User: A tryptophan sits among the charged side chains of a helical site on the bacterial damage-inducible protein DinB. That protein is the target, and the binder is a nanobody.

Target: MNLHELQTLVDYHYWARDRLLDAVERLSPEQLTRDLGNSFPSIRDTLVHLYGAERIWCARWEAVEAPPRPDPGAFADLAAIRRAWSDLEGKVRAVLDRLGEGGLTRSIAYRTMDGTPASQPFWQMLQHVVNHGSYHRGQVTTMLRQLGAAPARSMDLIAFYRERAA

Starting binder: QVQLQESGGGLVQPGGSLRLSCAASGSDVSIKQSGWYRQPPGKQREWVATITITGLIVYADSVKGRFAISRDNAKNTVYLQMNDLKPEDTAVYYCNAYYNYRRSWGQGTQVTVSS

Co-folded model of the target and the binder:
């Protein structure tokens, strides 16, 4: 695990996000918010959860108070979600730049959402964000199928590495 | 493929100013997120400033208030205005750009702050 490998993993995270959002963009507003009976009821709920979780992690890395979970209803449409997430992406990359190679193994203290003290090396927290992204991207893929909508292009990690090598 | 070229380096006295430019070229290039780094003599490369796709700007503590990053999207160029230069600012300055889920680097431009 080095800075280049973590940067590549972050590149994958946003490459996969954008492929998923491209597929979601083809949905009607009704389909985007339809309650499909999942743990986050709709595609919008799931995407806002994923953005919100990443935003909380970023606040922990910046040593600022974590914001409250965002209200899915505060996002009028997918474009609003894209704009907020693009801003967050810039912050995430800036954290990685600031920490550099020397900061990857440094532990960062934080509190879980229920207030429990925790501490993890930065690289584990970042790896979690990417893995958590893949978890929920799989849920959205299933919801796209439940809606009868066209699937996203492949979001397999190996597909990203193949494209990067080409 | 994105190619980056820095310019604007040189020799300057302490307290002086320089403006660095980073021009991006290549087919259908649109700079999304860019940054400046520097490598002082005998030291590792260090981060200086970042400008994001949405225009958020962040600086290293050592340059806050003295340096200003900006972007001209029409020219695909990122700038670093360096004011109140100090001997510790002596370094090779590199730009980067994030494009198509990949980071590209320039070759660097030398900045020397000396009496």
């Amino acid at each position: 695990m080095n800075l280049h490998e973590l940067q590549t993993l972050v590149d994958y995270h946003y490459w996969a996000r954008d492929r998923l959002l491209d597929a979601v963009e083809r949905l009607s507003p009704e389909q985007l918010t339809r309650d499909l009976g999942n743990s986050f009821p709709s595609i919008r709920d799931t995407l806002v959860h994923l953005y919100g979780a990443e935003r909380i992690w970023c606040a922990r890395w910046e040593a600022v108070e974590a914001p409250p979970r965002p209200d899915p209803g505060a996002f009028a449409d997918l474009a609003a979600i894209r704009r907020a997430w693009s801003d967050l992406e810039g912050k995430v990359r800036a954290v990685l730049d600031r920490l550099g190679e020397g900061g990857l193994t440094r532990s960062i203290a934080y509190r879980t959402m229920d207030g429990t003290p925790a501490s993890q090396p930065f690289w584990q927290m970042l790896q979690h964000v990417v893995n958590h992204g893949s978890y929920h991207r799989g849920q959205v893929t299933t919801m796209l199928r439940q809606l009868g909508a066209a699937p996203a292009r492949s979001m397999d990690l190996i597909a990203f590495y193949r494209e990067r090598a080409a | 493929q994105v190619q980056l070229q820095e310019s604007g380096g040189g020799l300057v006295q302490p307290g002086g100013s320089l403006r660095l430019s980073c021009a991006a070229s290549g087919s259908d290039v649109s700079i999304k997120q860019s940054g400046w780094y520097r490598q002082p003599p005998g030291k590792q490369r260090e981060w200086v400033a970042t400008i994001t796709i949405t225009g958020l700007i962040v600086y290293a503590d050592s340059v806050k208030g003295r340096f200003a990053i900006s972007r001209d999207n029409a020219k695909n160029t990122v700038y670093l205005q360096m004011n109140d230069l100090k001997p510790e600012d002596t370094a090779v300055y590199y730009c980067n750009a994030y494009y198509n889920y990949r980071r590209s680097w320039g070759q660097g431009t030398q900045v020397t702050v000396s009496s």

How do they meet?

Reply: The structures and effects described here come from computation, not experiment. Numbering runs sequentially along each chain, without an antibody scheme.

In CDR3, the binder's Y101 lies against target Y14, W15 and D18, its Y98 against target D11 and R93, and its R102 against target R164. Binder Y37, W47, T50 and R103 gather around target D97, while CDR2 covers the helix from target S86 to K91. Each design is compared with the parent sequence, meaning the best so far.

User: Evaluate the predicted effect of T52I, I53D and V58A, all in CDR2, on affinity.

Reply: Predicted affinity falls sharply, and no reliable complex emerges. In the parent sequence, binder T52 rests on target G90, while binder I53 and V58 graze target S86 and A94. Aspartate may be unwelcome near the target's acidic D87, but these substitutions cannot be judged separately.

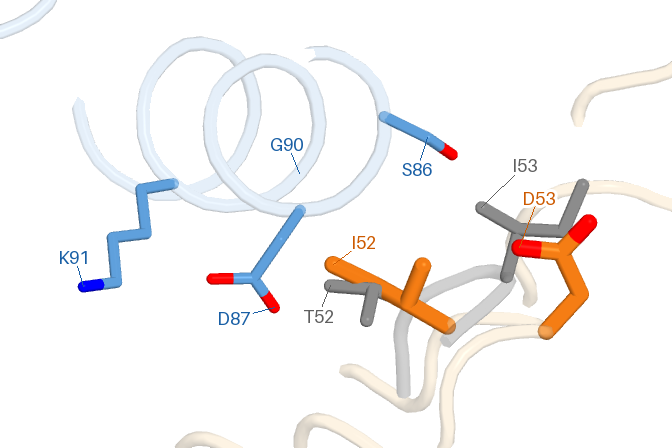
T52I and I53D near target S86, D87, G90 and K91, with old side chains gray, new ones orange and target residues blue. Here and below, any dashes link polar atoms that lie close in one sampled model; a bond that most other predictions lack is treated as absent in the text.

User: Is the V58L variant predicted to bind more tightly than the parent sequence?

Reply: No, predicted binding is essentially unchanged. Leucine only brushes target A94, as valine does, so the extra carbon apparently finds little to grip. Elsewhere, binder Y98 loses its hydrogen bond to target D11, and binder R102 its packing on target R164. The parent sequence stays.

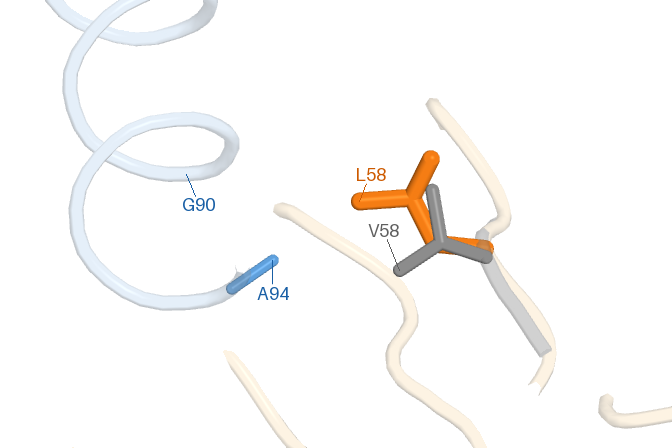
V58L beside target G90 and A94.

User: Does a design with T54S, Y101N and R103H retain less predicted affinity?

Reply: Yes, far less, with no dependable pose. Serine lacks the methyl of binder T54, which packs on target S86 and D87. Asparagine lacks the ring that binder Y101 lays on target Y14 and W15. Histidine, mostly neutral, is unlikely to replace binder R103's salt bridge to target D97. Any of these could matter.

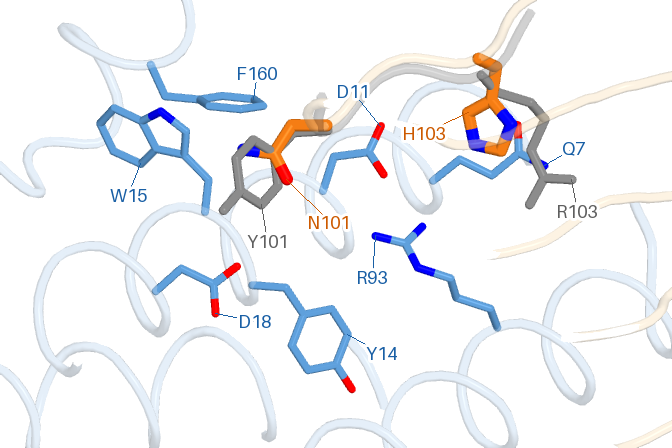
Y101N and R103H with target D11, Y14, W15, D18 and R93.

User: Is the Y59F, Y98F, Y101E variant expected to be a poorer binder?

Reply: Yes, a much poorer one in the prediction, which cannot place it confidently. Binder Y59 has no steady target contact. Y98F, however, removes the hydroxyl available to bond with target D11 and R93, and Y101E brings a negative charge where tyrosine bonds to target D18. Those two are the likelier causes.

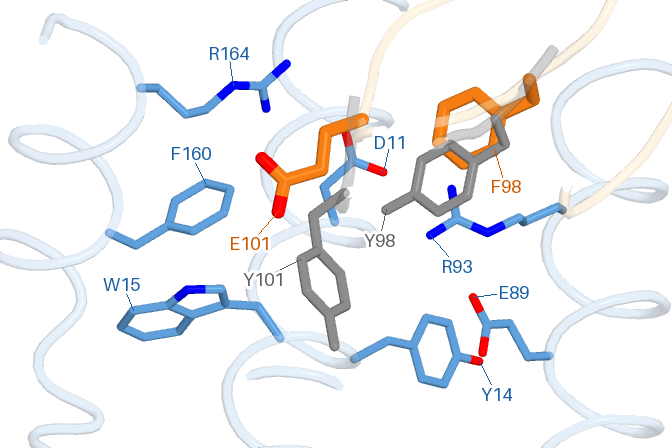
Y101E and Y98F with target D11, Y14, W15 and R93.

User: Is K32F, in CDR1, predicted to improve binding, or is it a liability?

Reply: Neither; it is predicted to be neutral. Neither lysine nor phenylalanine holds a steady contact here. The neighbouring binder Q33 gains a hydrogen bond to the backbone of target G90, without evident benefit, and the substitution is not kept.

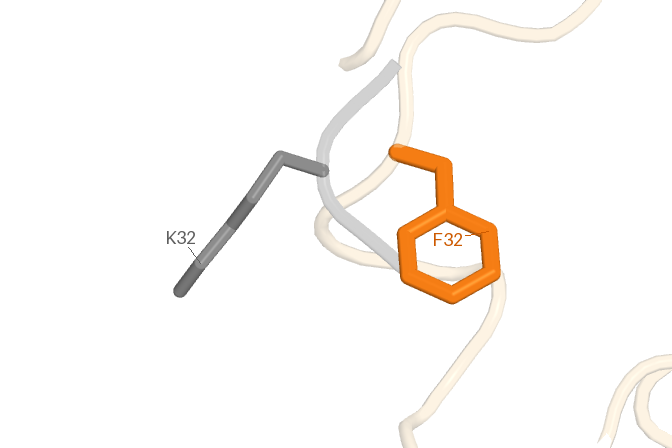
K32F, with no target residue near enough to draw.

User: Evaluate how T52N, T54H and R102Y affect predicted affinity.

Reply: It drops steeply, leaving no trustworthy pose. The small binder threonines that fit against target G90, S86 and D87 become larger, which may crowd the helix. Binder R102 packs on target R164 and bonds to its backbone. Tyrosine removes the like-charge pairing but may not preserve those contacts.

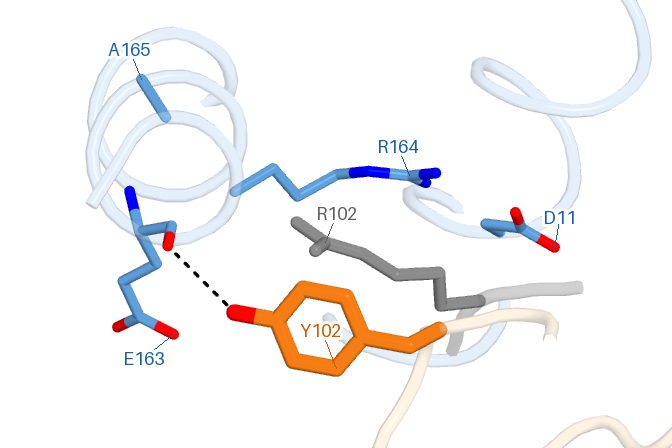
R102Y near target D11, E163, R164 and A165.

User: Should T52L, Y98L and R102Y together give tighter binding?

Reply: No; predicted binding is far weaker, and the placement is uncertain. Leucine cannot reproduce binder Y98's hydrogen bonds to target D11 and R93, and may be too long at binder position 52, facing target G90. R102Y again has company, so its own effect remains unknown.

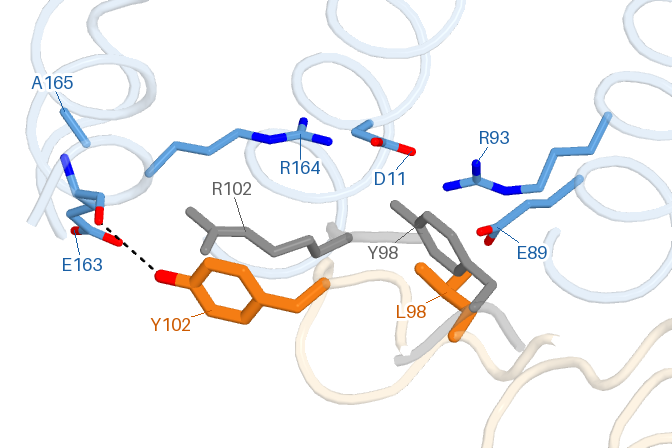
R102Y and Y98L with target D11, E89, R93 and R164.

User: Does the T50N, T54K, R103H variant keep less of the predicted affinity?

Reply: Yes, much less, and no convincing complex forms. Binder T50 hydrogen-bonds to target D97 and binder R103 forms a salt bridge with it, so this design may loosen that carboxylate's anchoring from both sides. Lysine at binder position 54 could in principle pair with target D87, but any benefit is hidden.

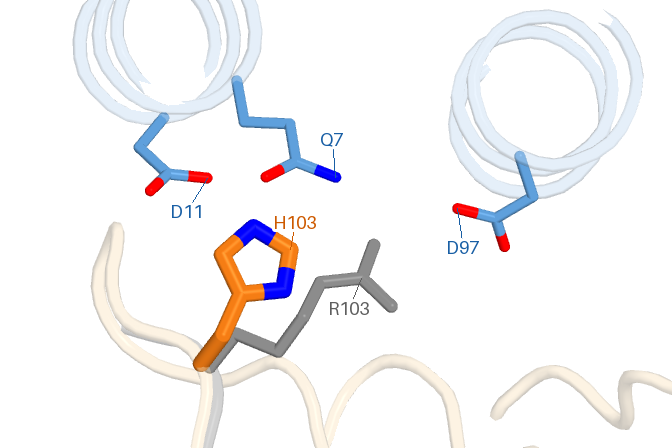
R103H, laid onto the parent sequence's pose, with target Q7, D11 and D97.

User: Do I53T, V58P and Y101I make a poorer binder in the model?

Reply: Yes, a far poorer modelled binder, without a settled pose. Binder I53 and V58 touch the target only lightly, though proline could distort the strand at position 58. Isoleucine keeps position 101 hydrophobic but offers neither a flat ring for target Y14 and W15 nor a hydroxyl for target D18.

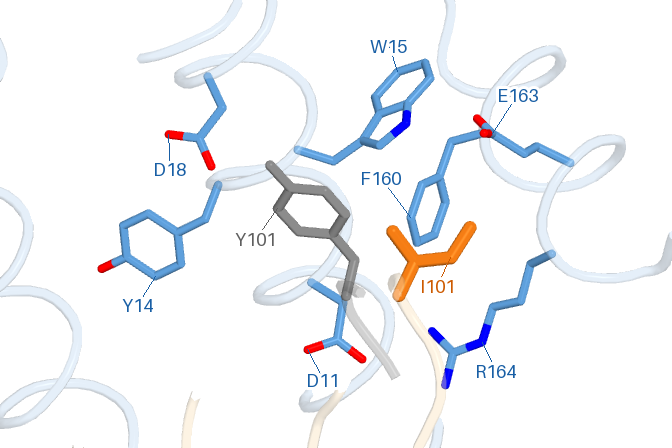
Y101I with target Y14, W15, D18 and R164.

User: Is T54H alone a predicted improvement or a liability?

Reply: It is a predicted liability. Binder T54 packs on target S86 and D87 and hydrogen-bonds to D87. Histidine packs on and bonds to S86 but lets go of D87, and new packing of binder L56 on target G90 does not compensate. A short hydroxyl side chain seems better matched to that aspartate, and threonine stays.

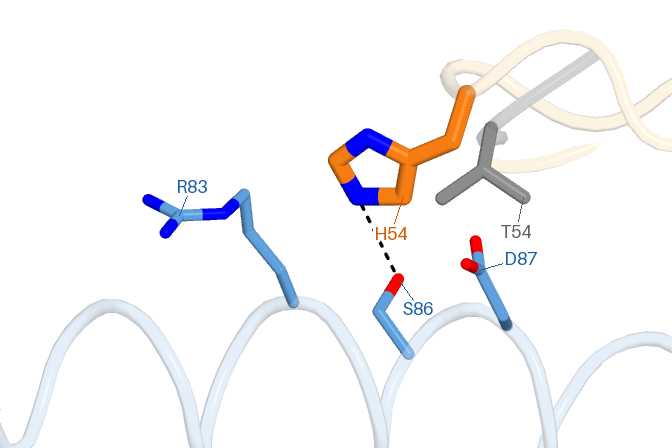
T54H beside target R83, S86 and D87.

User: Evaluate the predicted effect of combining K32F, I53N and V58L.

Reply: Predicted affinity increases, and this design becomes the parent sequence. Binder F32 now packs on target E89, G90 and R93; glycine's lack of a side chain plausibly leaves room for the ring. Binder N53 hydrogen-bonds to the side chain and backbone of target S86, which isoleucine merely grazes, and binder L58 settles on target A94.

In exchange, binder Q33 and L56 stop packing on target R93 and K91 respectively, and binder R102 loses its bond to target R164's backbone. K32F and V58L are each neutral alone, so the gain may come from I53N or from the combination.

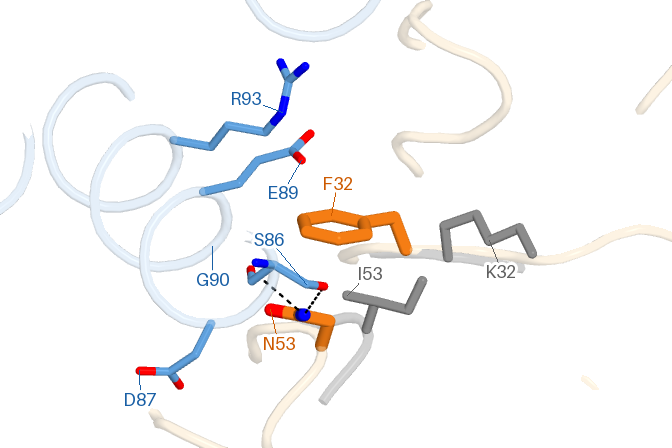
K32F and I53N with target S86, E89, G90 and R93.

User: Is T52V predicted to bind more tightly than this new parent sequence?

Reply: Yes, it is predicted to bind more tightly, and it is carried forward. Valine swaps threonine's hydroxyl for a methyl and only skims target S86, D87 and G90, whereas threonine packs on G90. Binder Y37, W47 and L56 gain packing on target D97, A94 and D87 respectively, while binder F32 loses its packing. The local contacts do not explain the gain; the nanobody may simply seat itself better.

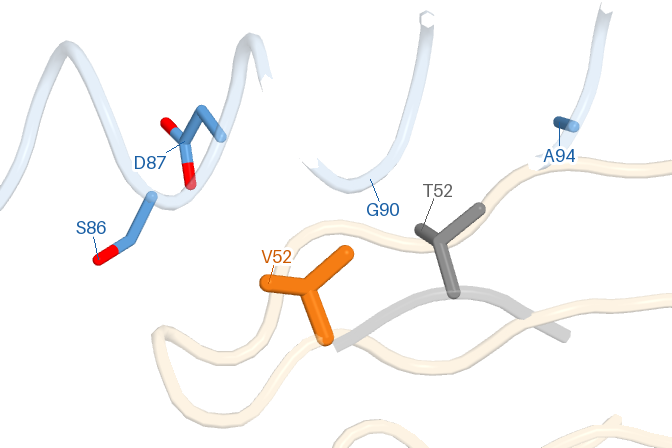
T52V facing target S86, D87, G90 and A94.

User: With N53S, L56I and Y101K, is less affinity expected to remain?

Reply: Yes, far less is expected, and the pose is unresolved. Binder N53 by now only grazes target S86, but binder L56 packs on target D87 and K91, where isoleucine's different branching may fit badly. Lysine at binder position 101 might reach target D18, yet gives up the ring against target Y14 and W15.

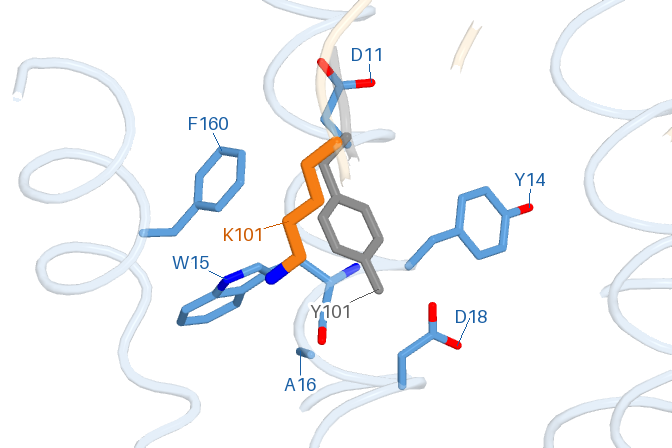
Y101K, laid onto the parent sequence's pose, with target Y14, W15 and D18.

User: Would Q33D, L56W and Y98T yield a poorer binder?

Reply: Yes, a far poorer one by prediction, with no credible docking. Binder Q33 lightly touches target E89, so aspartate there could be repelled. Tryptophan may overfill binder L56's place on target D87 and K91. Threonine keeps a hydroxyl at binder position 98 but is probably too short to reach target D11 and R93.

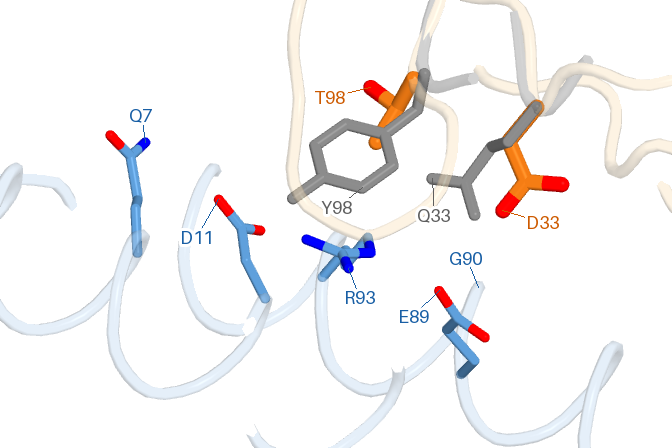
Y98T and Q33D, laid onto the parent sequence's pose, with target D11, E89, G90 and R93.

User: Are L58K, Y98W and Y101L predicted to help binding or harm it?

Reply: They are predicted to harm it severely, and no pose is reliable. Binder L58 now packs on target K91, so lysine would put like charges together. Tryptophan and leucine also strip both CDR3 positions of the hydroxyls suited to target D11, R93 and D18. The blame cannot be divided.

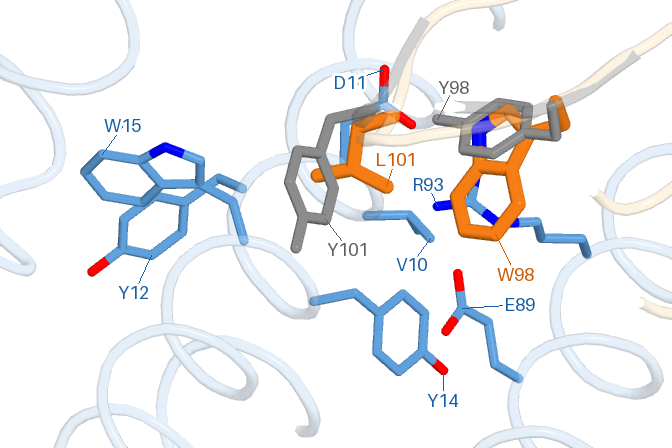
Y101L and Y98W, laid onto the parent sequence's pose, with target D11, Y14, W15 and R93.

User: Evaluate V52T, T54I and Y98S for their effect on predicted affinity.

Reply: It decreases greatly, and the complex is left undefined. V52T undoes an earlier gain, but threonine there is compatible with a stable pose, so the other substitutions probably contribute. Isoleucine cannot make binder T54's hydrogen bond to target D87, and serine lacks binder Y98's reach toward target D11 and R93.

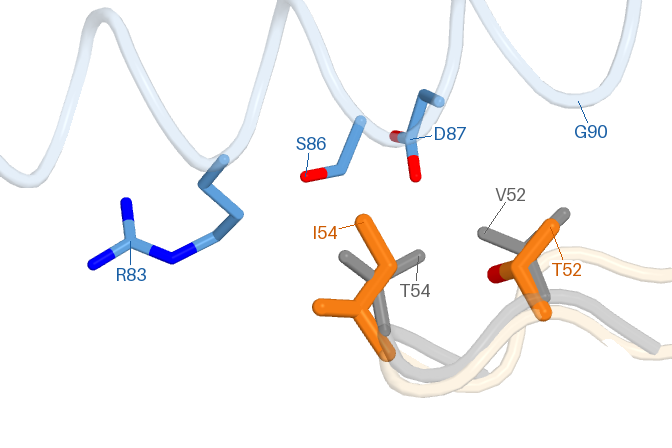
T54I and V52T, laid onto the parent sequence's pose, with target R83, S86, D87 and G90.

User: Does the S30G, Q33S, I57L variant bind more tightly in the prediction?

Reply: Yes, predicted binding is tighter, and all three substitutions are kept. None of the new residues steadily touches the target, and Q33S gives up light contacts with target E89, G90 and R93. Binder F32, however, now packs on target S86, E89 and G90. A smaller neighbour or a more flexible CDR1 may let the ring settle, though no single substitution can be credited.

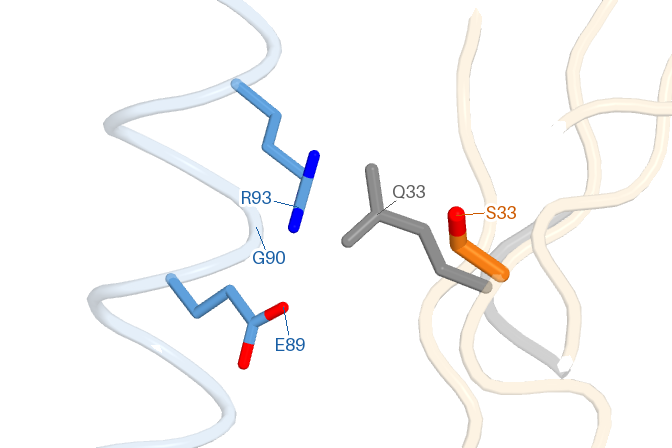
Q33S near target E89, G90 and R93.

User: Which design is best overall?

Reply: This last one, carrying S30G, K32F, Q33S, T52V, I53N, I57L and V58L. It has a confidently modelled interface and is predicted to bind far better than the start.

Final binder: QVQLQESGGGLVQPGGSLRLSCAASGSDVGIFSSGWYRQPPGKQREWVATIVNTGLLLYADSVKGRFAISRDNAKNTVYLQMNDLKPEDTAVYYCNAYYNYRRSWGQGTQVTVSS

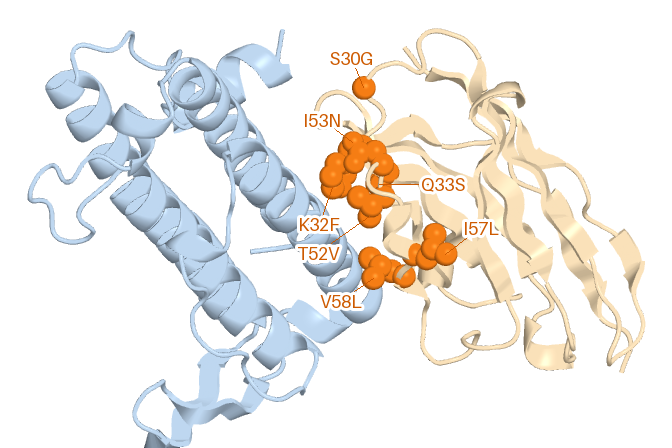
The whole final complex, target pale blue and binder pale orange, with side chains that differ from the start as orange spheres.

User: What does this target want from a binder?

Reply: The predictions favor tyrosines at binder positions 98 and 101, each offering a ring and a hydroxyl: Y98 to target D11 and R93, and Y101 to target Y14, W15 and D18. Every design replacing either loses its pose, although always alongside other substitutions. Target D97 is held by a hydrogen bond from binder Y37, a salt bridge from binder R103 and packing from binder W47, while binder R102 lies along target R164.

Along the helix around target G90, the predictions favor an aromatic ring at binder position 32, given suitable neighbours, and a small nonpolar valine at 52. They also favor threonine at 54, bonding to target D87, and leucines at 56 and 58 against target K91.

They argue against histidine at binder position 54 and, less directly, against losing either CDR3 tyrosine, weakening the grip on target D97, or placing like charges beside the target's own.